# Side-chain swaps in an antibody Fv against the lactose-specific EIIA protein

Target, the PTS system lactose-specific EIIA component from Staphylococcaceae: MSNKEENMMIGFTIVAIAGDARREVMAALAAAKDNNFEQARQHIVEANDFITEAHKEQTQMLAKEAAGEASDISFIMVHGQDHLMTTMALRDAANYMIDLYEQLHDLKQQ

Starting antibody Fv: VH: EVQLEESGGGLVTPGGSLRLSCAASGYTMDDNYMSWVRQTPEKRLEWVAFIKDDGTRKSYPDTVKGRFTISRDDAKNTLYLQMSSLQSEDTAMYYCTRNERLFIDYWGRGTTLTVSS VL: QAVVTQESALTTSPGETVTLTCRSSTGADFYHGLVNWVQEKPDHLFTGLIGAAFIRFAGVPVRFSGSLIGGKAALTITGAQTEDEAIYFCALVSSRKAVFGGGTKLTVL

The site was mostly helical. M8, M9, F12, V15, A16 and I17 offered a hydrophobic surface, accompanied by the acids D20, D49, E53 and E57 and the histidines H79 and H83. Binder residues carry H: (heavy chain) or L: (light chain) and are numbered sequentially along each chain, while unprefixed residues belong to the target.

All structures and outcomes here are computational predictions, not measurements. Each candidate was built on the running best and compared with it.

## 1. H:R101K/H:L102Y

In CDR-H3, H:R101 lay against M9 and formed a salt bridge with E57, while H:L102 only grazed T13 and A16. The predicted effect was a probable impairment. Lysine kept the bridge but moved from M9 to T13, and tyrosine reached T13 and I17 and hydrogen-bonded to E53. Both H:F103 and L:L34 lost F12, which may have outweighed those gains, though neither swap can be blamed alone.

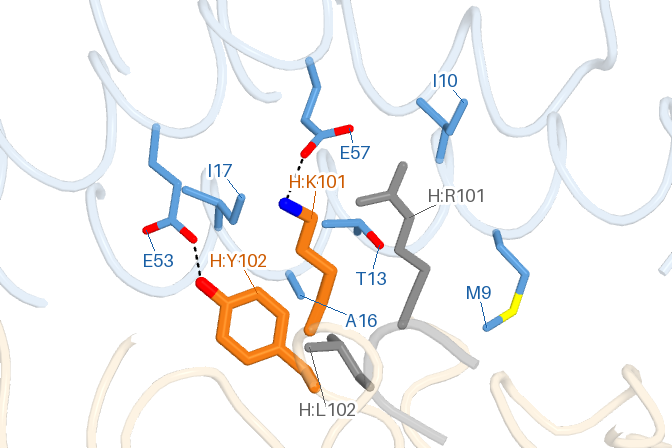
H:R101K/H:L102Y near target M9, T13, I17, E53 and E57, with old side chains gray, new ones orange and target residues blue. Each close-up shows one of several predicted models, with close polar atoms joined by dashes; a bond that most other predictions lack is treated as absent in the text.

## 2. L:R96F

L:R96, in CDR-L3, touched D20 and F50 and paired with E24. The resulting binder was predicted to hold the target about as tightly as the running best. Phenylalanine settled against I17 and E53, while H:K52 and H:R57 gained salt bridges to E53 and D49, perhaps offsetting the lost one. The swap was not kept.

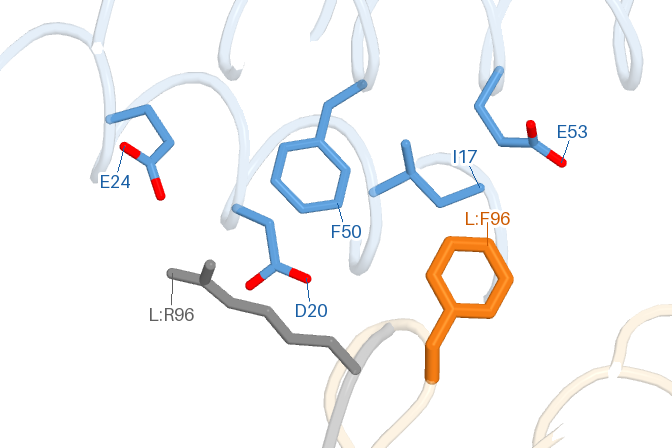
L:R96F with target I17, D20, E24, F50 and E53.

## 3. L:S95R

Also in CDR-L3, L:S95 touched I17 and hydrogen-bonded to D20 through both side chain and backbone. The computed verdict was strongly detrimental. Arginine kept I17 and bridged to E53, but the D20 bonds vanished and H:F103 lost F12. A long, flexible charge was apparently a poor substitute for a small residue's close-range hydrogen bonds.

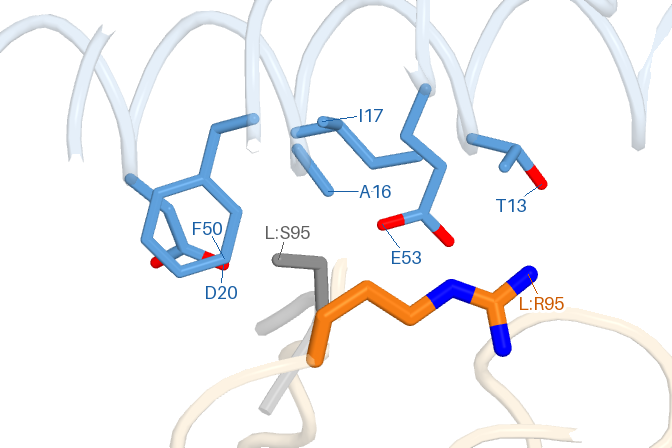
L:S95R with target I17, D20 and E53.

## 4. H:R57Q

H:R57, in CDR-H2, rested against E53 and formed a salt bridge with it. The candidate was predicted to be a poorer binder than the running best. Glutamine only brushed D49 and E53. Although L:R96 picked up a bridge to E53, removing a positive charge beside these acids probably cost more.

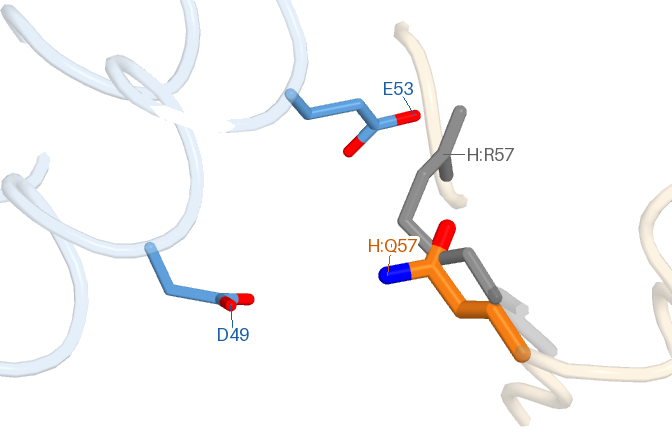
H:R57Q with target D49 and E53.

## 5. L:L34Y

L:L34, in CDR-L1, sat against F12 and A16. Modelling pointed to an impairment. Tyrosine contacted V15 and A16 and hydrogen-bonded to the V15 backbone, but it left F12, as did H:F103. The rigid ring may have fitted this hydrophobic spot less well than an aliphatic chain.

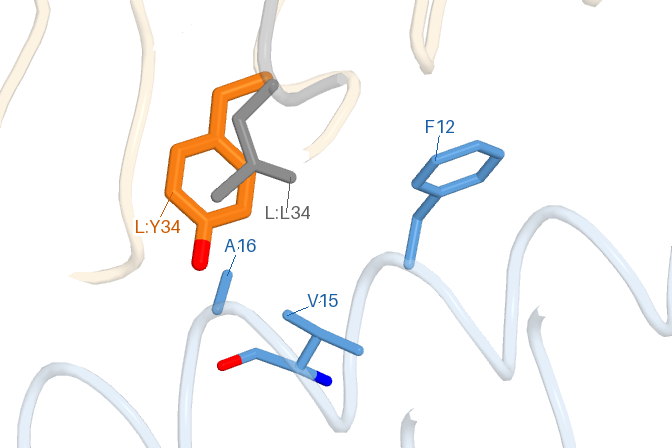
L:L34Y with target F12, V15 and A16.

## 6. L:A52Y

The small L:A52, in CDR-L2, touched M9 and F12. This variant was expected to bind more loosely than the running best. Tyrosine retained both contacts and added a hydrogen bond to T13, but H:F103 lost M9 and H:E100 lost M1. The extra bulk probably crowded the neighbouring CDR-H3.

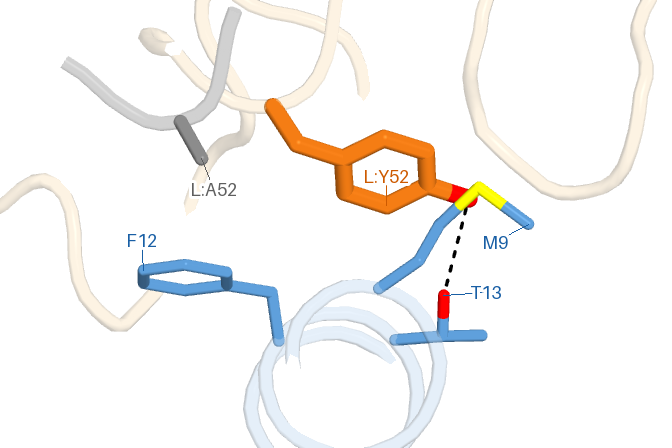
L:A52Y with target M9, F12 and T13.

## 7. H:R101Y/L:S95P

These swaps replaced the arginine paired with E57 and the serine bonded to D20. The predicted verdict was heavily detrimental. Tyrosine lay along M9, I10 and T13, and proline against A16, I17 and D20, but the salt bridge and hydrogen bonds were gone. Proline has neither a hydroxyl nor a backbone NH to donate. Nonpolar contact seemingly could not replace these polar interactions, although each swap's share was unresolved.

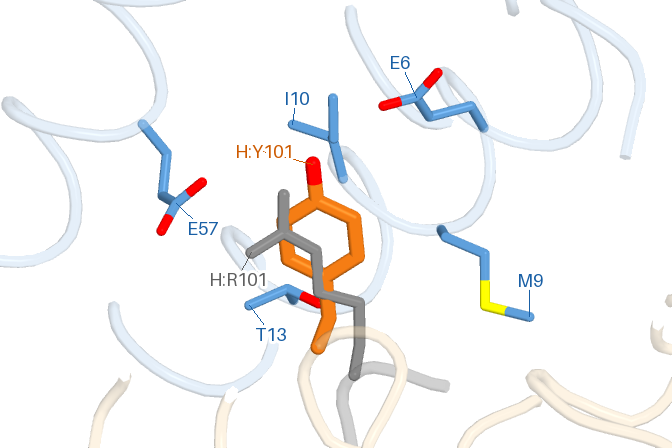
H:R101Y with target M9, I10, T13 and E57.

## 8. H:F103I/L:I55V

H:F103, in CDR-H3, covered M9 and F12, and L:I55, in CDR-L2, touched E5, M8 and M9. The pair likely gave a poorer binder, by prediction. The pose shifted, leaving the new isoleucine with only M9 and the valine with M1. Shrinking both side chains plausibly left the hydrophobic surface too thinly covered.

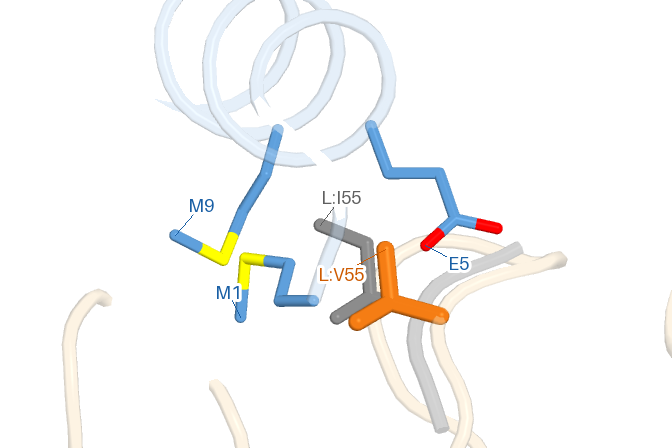
L:I55V with target M1, E5 and M9, the old binder laid onto the new pose.

## 9. H:T56S/L:I55Y

H:T56, in CDR-H2, had no consistent contact with the target, whereas L:I55 met E5, M8 and M9. The computed result was a probable impairment. Serine also stayed clear of the target. Tyrosine touched M1 and M9 but not E5 or M8, and H:F103 lost F12. Both replacements of L:I55 thus gave up M8, suggesting that isoleucine's shape suited the spot, though neither was tested alone.

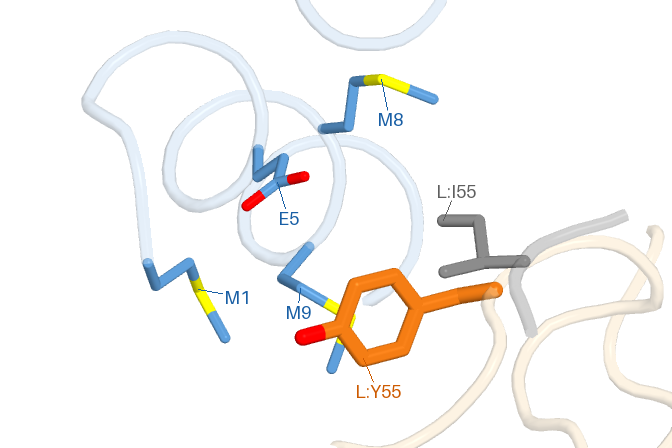
L:I55Y with target M1, E5, M8 and M9.

## 10. H:E100L/L:H32E

H:E100, in CDR-H3, touched M1. L:H32, in CDR-L1, lay against V15 and H83 and hydrogen-bonded to H79. The resulting binder was predicted to be tighter and became the running best.

Leucine reached M9 as well as M1. Glutamate preserved the histidine's contacts and added a hydrogen bond to H83, while H:K52 and L:R96 gained salt bridges to E53. A nonpolar side chain suits methionines, and a carboxylate can accept hydrogen bonds from histidines, so either swap or both could have been responsible.

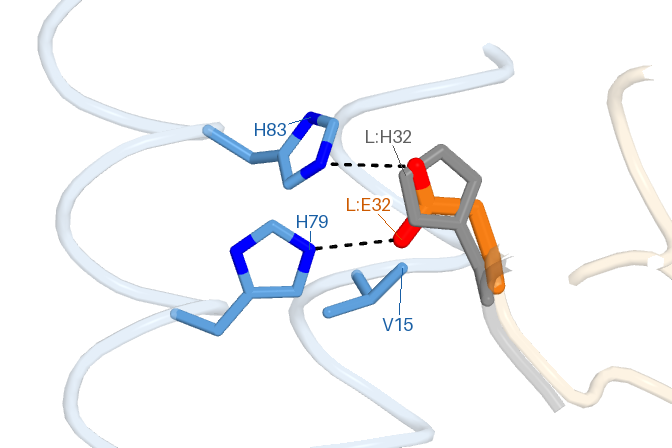
L:H32E with target V15, H79 and H83.

## 11. L:G33N

L:G33, next along CDR-L1, made only glancing contact with F12. The modelled verdict was severely detrimental. Asparagine scarcely reached R23, and its neighbour L:E32 left V15 and paired with R23. H:R101 also lost M9, and H:K52 its bridge to E53. Glycine may have allowed a loop shape or a close approach that a side chain disturbed.

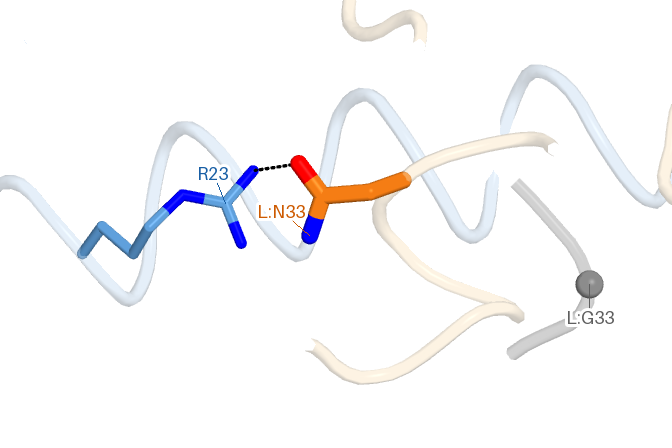
L:G33N with target R23, the old binder laid onto the new pose.

## 12. L:S94R

L:S94, in CDR-L3, only skimmed A16, D20 and R23. The candidate was predicted to be a better binder and was carried forward as the running best. Arginine lay against D20 and R23, and H:R101 gained I10. The longer side chain may have helped by covering more surface, but it made no salt bridge and put like charges together at R23, so the contacts only partly explained the gain.

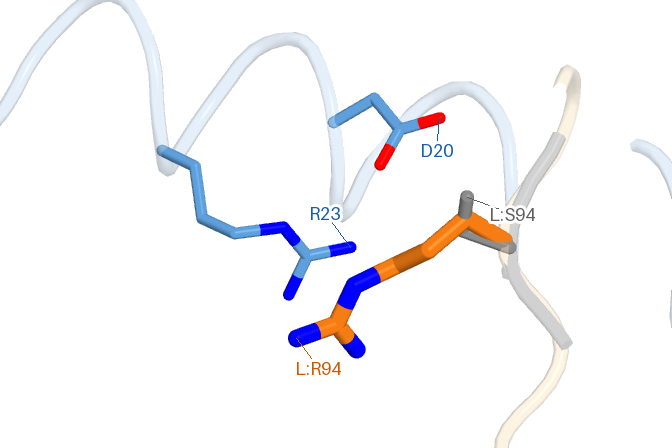
L:S94R with target D20 and R23.

## 13. L:R96F

This swap returned in a changed setting, where L:R96 bridged to D49 and E53 and touched F50. The prediction was a probable impairment. Phenylalanine contacted I17, F50 and E53 but could not pair with the acids, and a new bridge from H:R57 to E53 apparently did not compensate. A swap that had been neutral in candidate 2 probably cost more now because the arginine was better engaged.

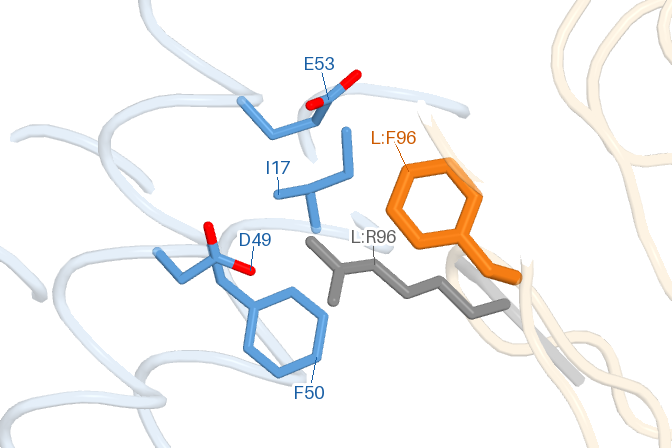
L:R96F with target I17, D49, F50 and E53.

## 14. H:F103N/L:R96F

Here the same swap at L:R96, partner of D49 and E53, was combined with one at H:F103, which covered M9 and F12. The binder was predicted to be far looser than the running best. Asparagine kept only M9, and the new phenylalanine touched F50 and E53 without salt bridges. H:R57 lost its bridge to D49, and L:E32 its hydrogen bond to H79. The drop exceeded that for L:R96F alone, suggesting that a small polar residue served F12 poorly.

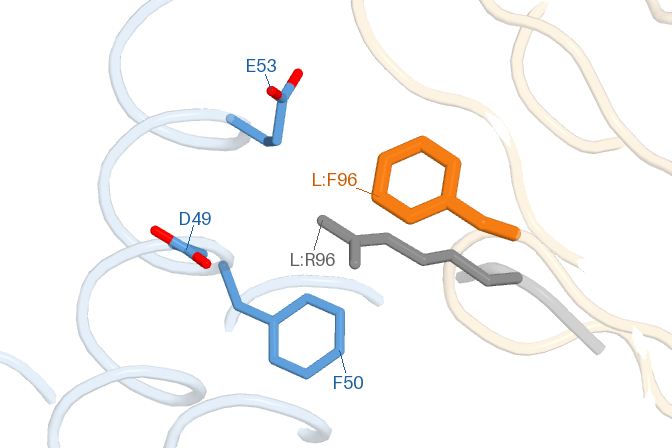
L:R96F with target D49, F50 and E53.

## 15. L:Y31I

L:Y31, in CDR-L1, had no lasting contact with the target. The computed verdict was inconsequential, and the swap was dropped. Isoleucine made no lasting contact either, so the interface probably had little to gain or lose.

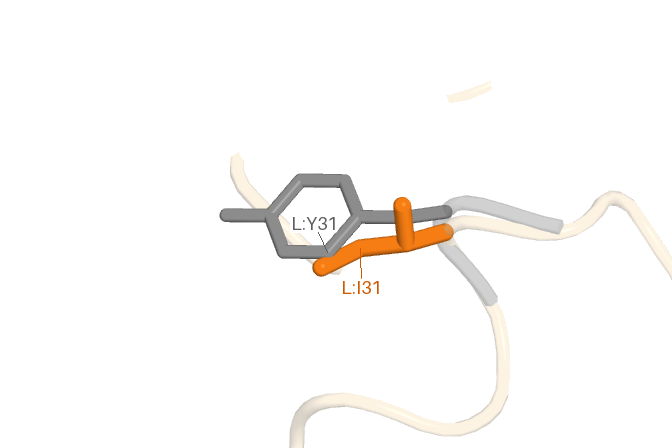
L:Y31I, with no target residue close enough to draw.

## 16. L:Y31I/L:F54I

Like L:Y31, L:F54 in CDR-L2 did not reliably reach the target. The double variant was predicted to be on par with the running best and was not kept. Neither isoleucine engaged the target, suggesting that both rings were dispensable in this pose.

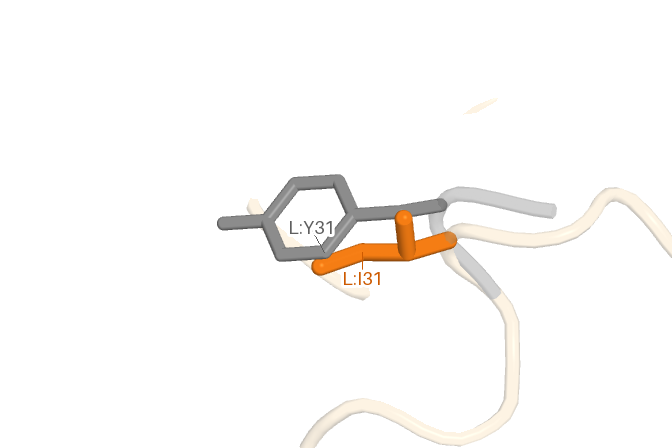
L:Y31I, with no target residue near enough to be shown.

## 17. H:D53H

H:D53, in CDR-H2, stood off the target. The modelled result was a probable wash, leaving the running best unchanged. Histidine also found no partner. H:R101 lost I10 and L:R94 lost D20, hinting that those contacts were not essential.

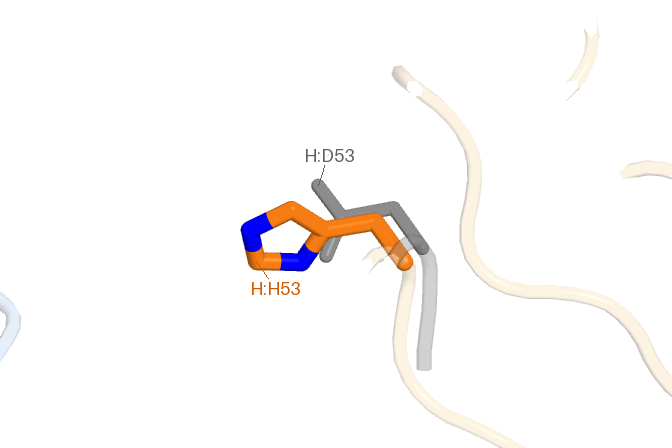
H:D53H, with no target residue in drawing range.

## 18. L:L34M

L:L34 still rested against F12 and A16. The resulting binder was expected to be about as tight as the running best, so leucine stayed. Methionine held both contacts and added V15, while L:R94 lost D20. Unlike tyrosine, this flexible hydrophobic chain preserved the F12 contact, which may be why it was tolerated.

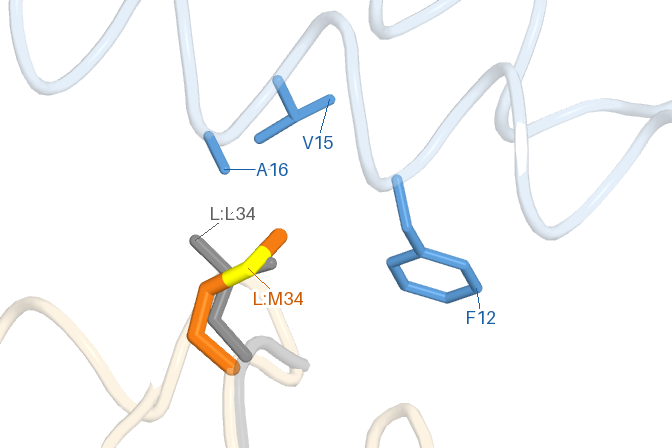
L:L34M with target F12, V15 and A16.

## The best design and what the predictions favor

The overall best was candidate 12, carrying H:E100L/L:H32E/L:S94R. It was predicted to bind far better than the start, with moderate confidence in the modelled interface.

Final sequence: VH: EVQLEESGGGLVTPGGSLRLSCAASGYTMDDNYMSWVRQTPEKRLEWVAFIKDDGTRKSYPDTVKGRFTISRDDAKNTLYLQMSSLQSEDTAMYYCTRNLRLFIDYWGRGTTLTVSS VL: QAVVTQESALTTSPGETVTLTCRSSTGADFYEGLVNWVQEKPDHLFTGLIGAAFIRFAGVPVRFSGSLIGGKAALTITGAQTEDEAIYFCALVRSRKAVFGGGTKLTVL

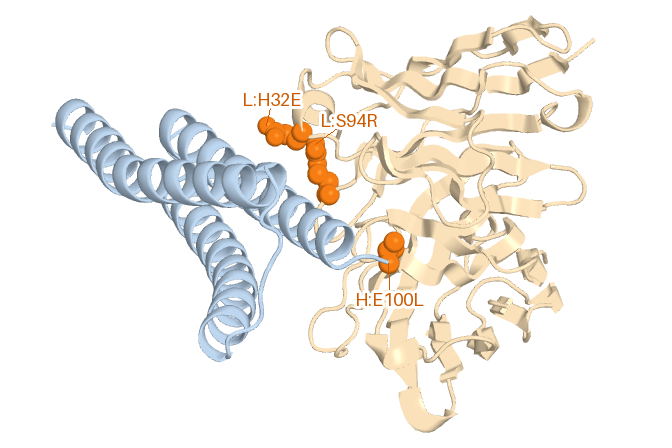
The whole final complex, with the target pale blue, the binder pale orange and side chains that differ from the start as orange spheres.

The predictions favored well-fitted hydrophobic cover over M8, M9, F12 and A16: phenylalanine at H:103, isoleucine at L:55, alanine at L:52, and leucine or methionine at L:34. Every candidate in which position H:103 lost F12 fared worse. Leucine at H:100, facing the methionines, and glutamate at L:32, facing the histidines, were favored as a pair.

For the acids, the predictions favored positive partners, with H:R57 and L:R96 at D49 and E53 and, less directly tested, H:K52 at E53 and H:R101 at E57. D20 was best served by the hydrogen bonds of L:S95, with arginine alongside at L:94.

The changes to avoid were tyrosine at L:34 or L:52, asparagine in place of L:G33, and swaps that gave up the D20 hydrogen bonds or stripped charge from beside D49 and E53. A new hydrogen bond or salt bridge was generally not worth loosening the hold on M9 and F12.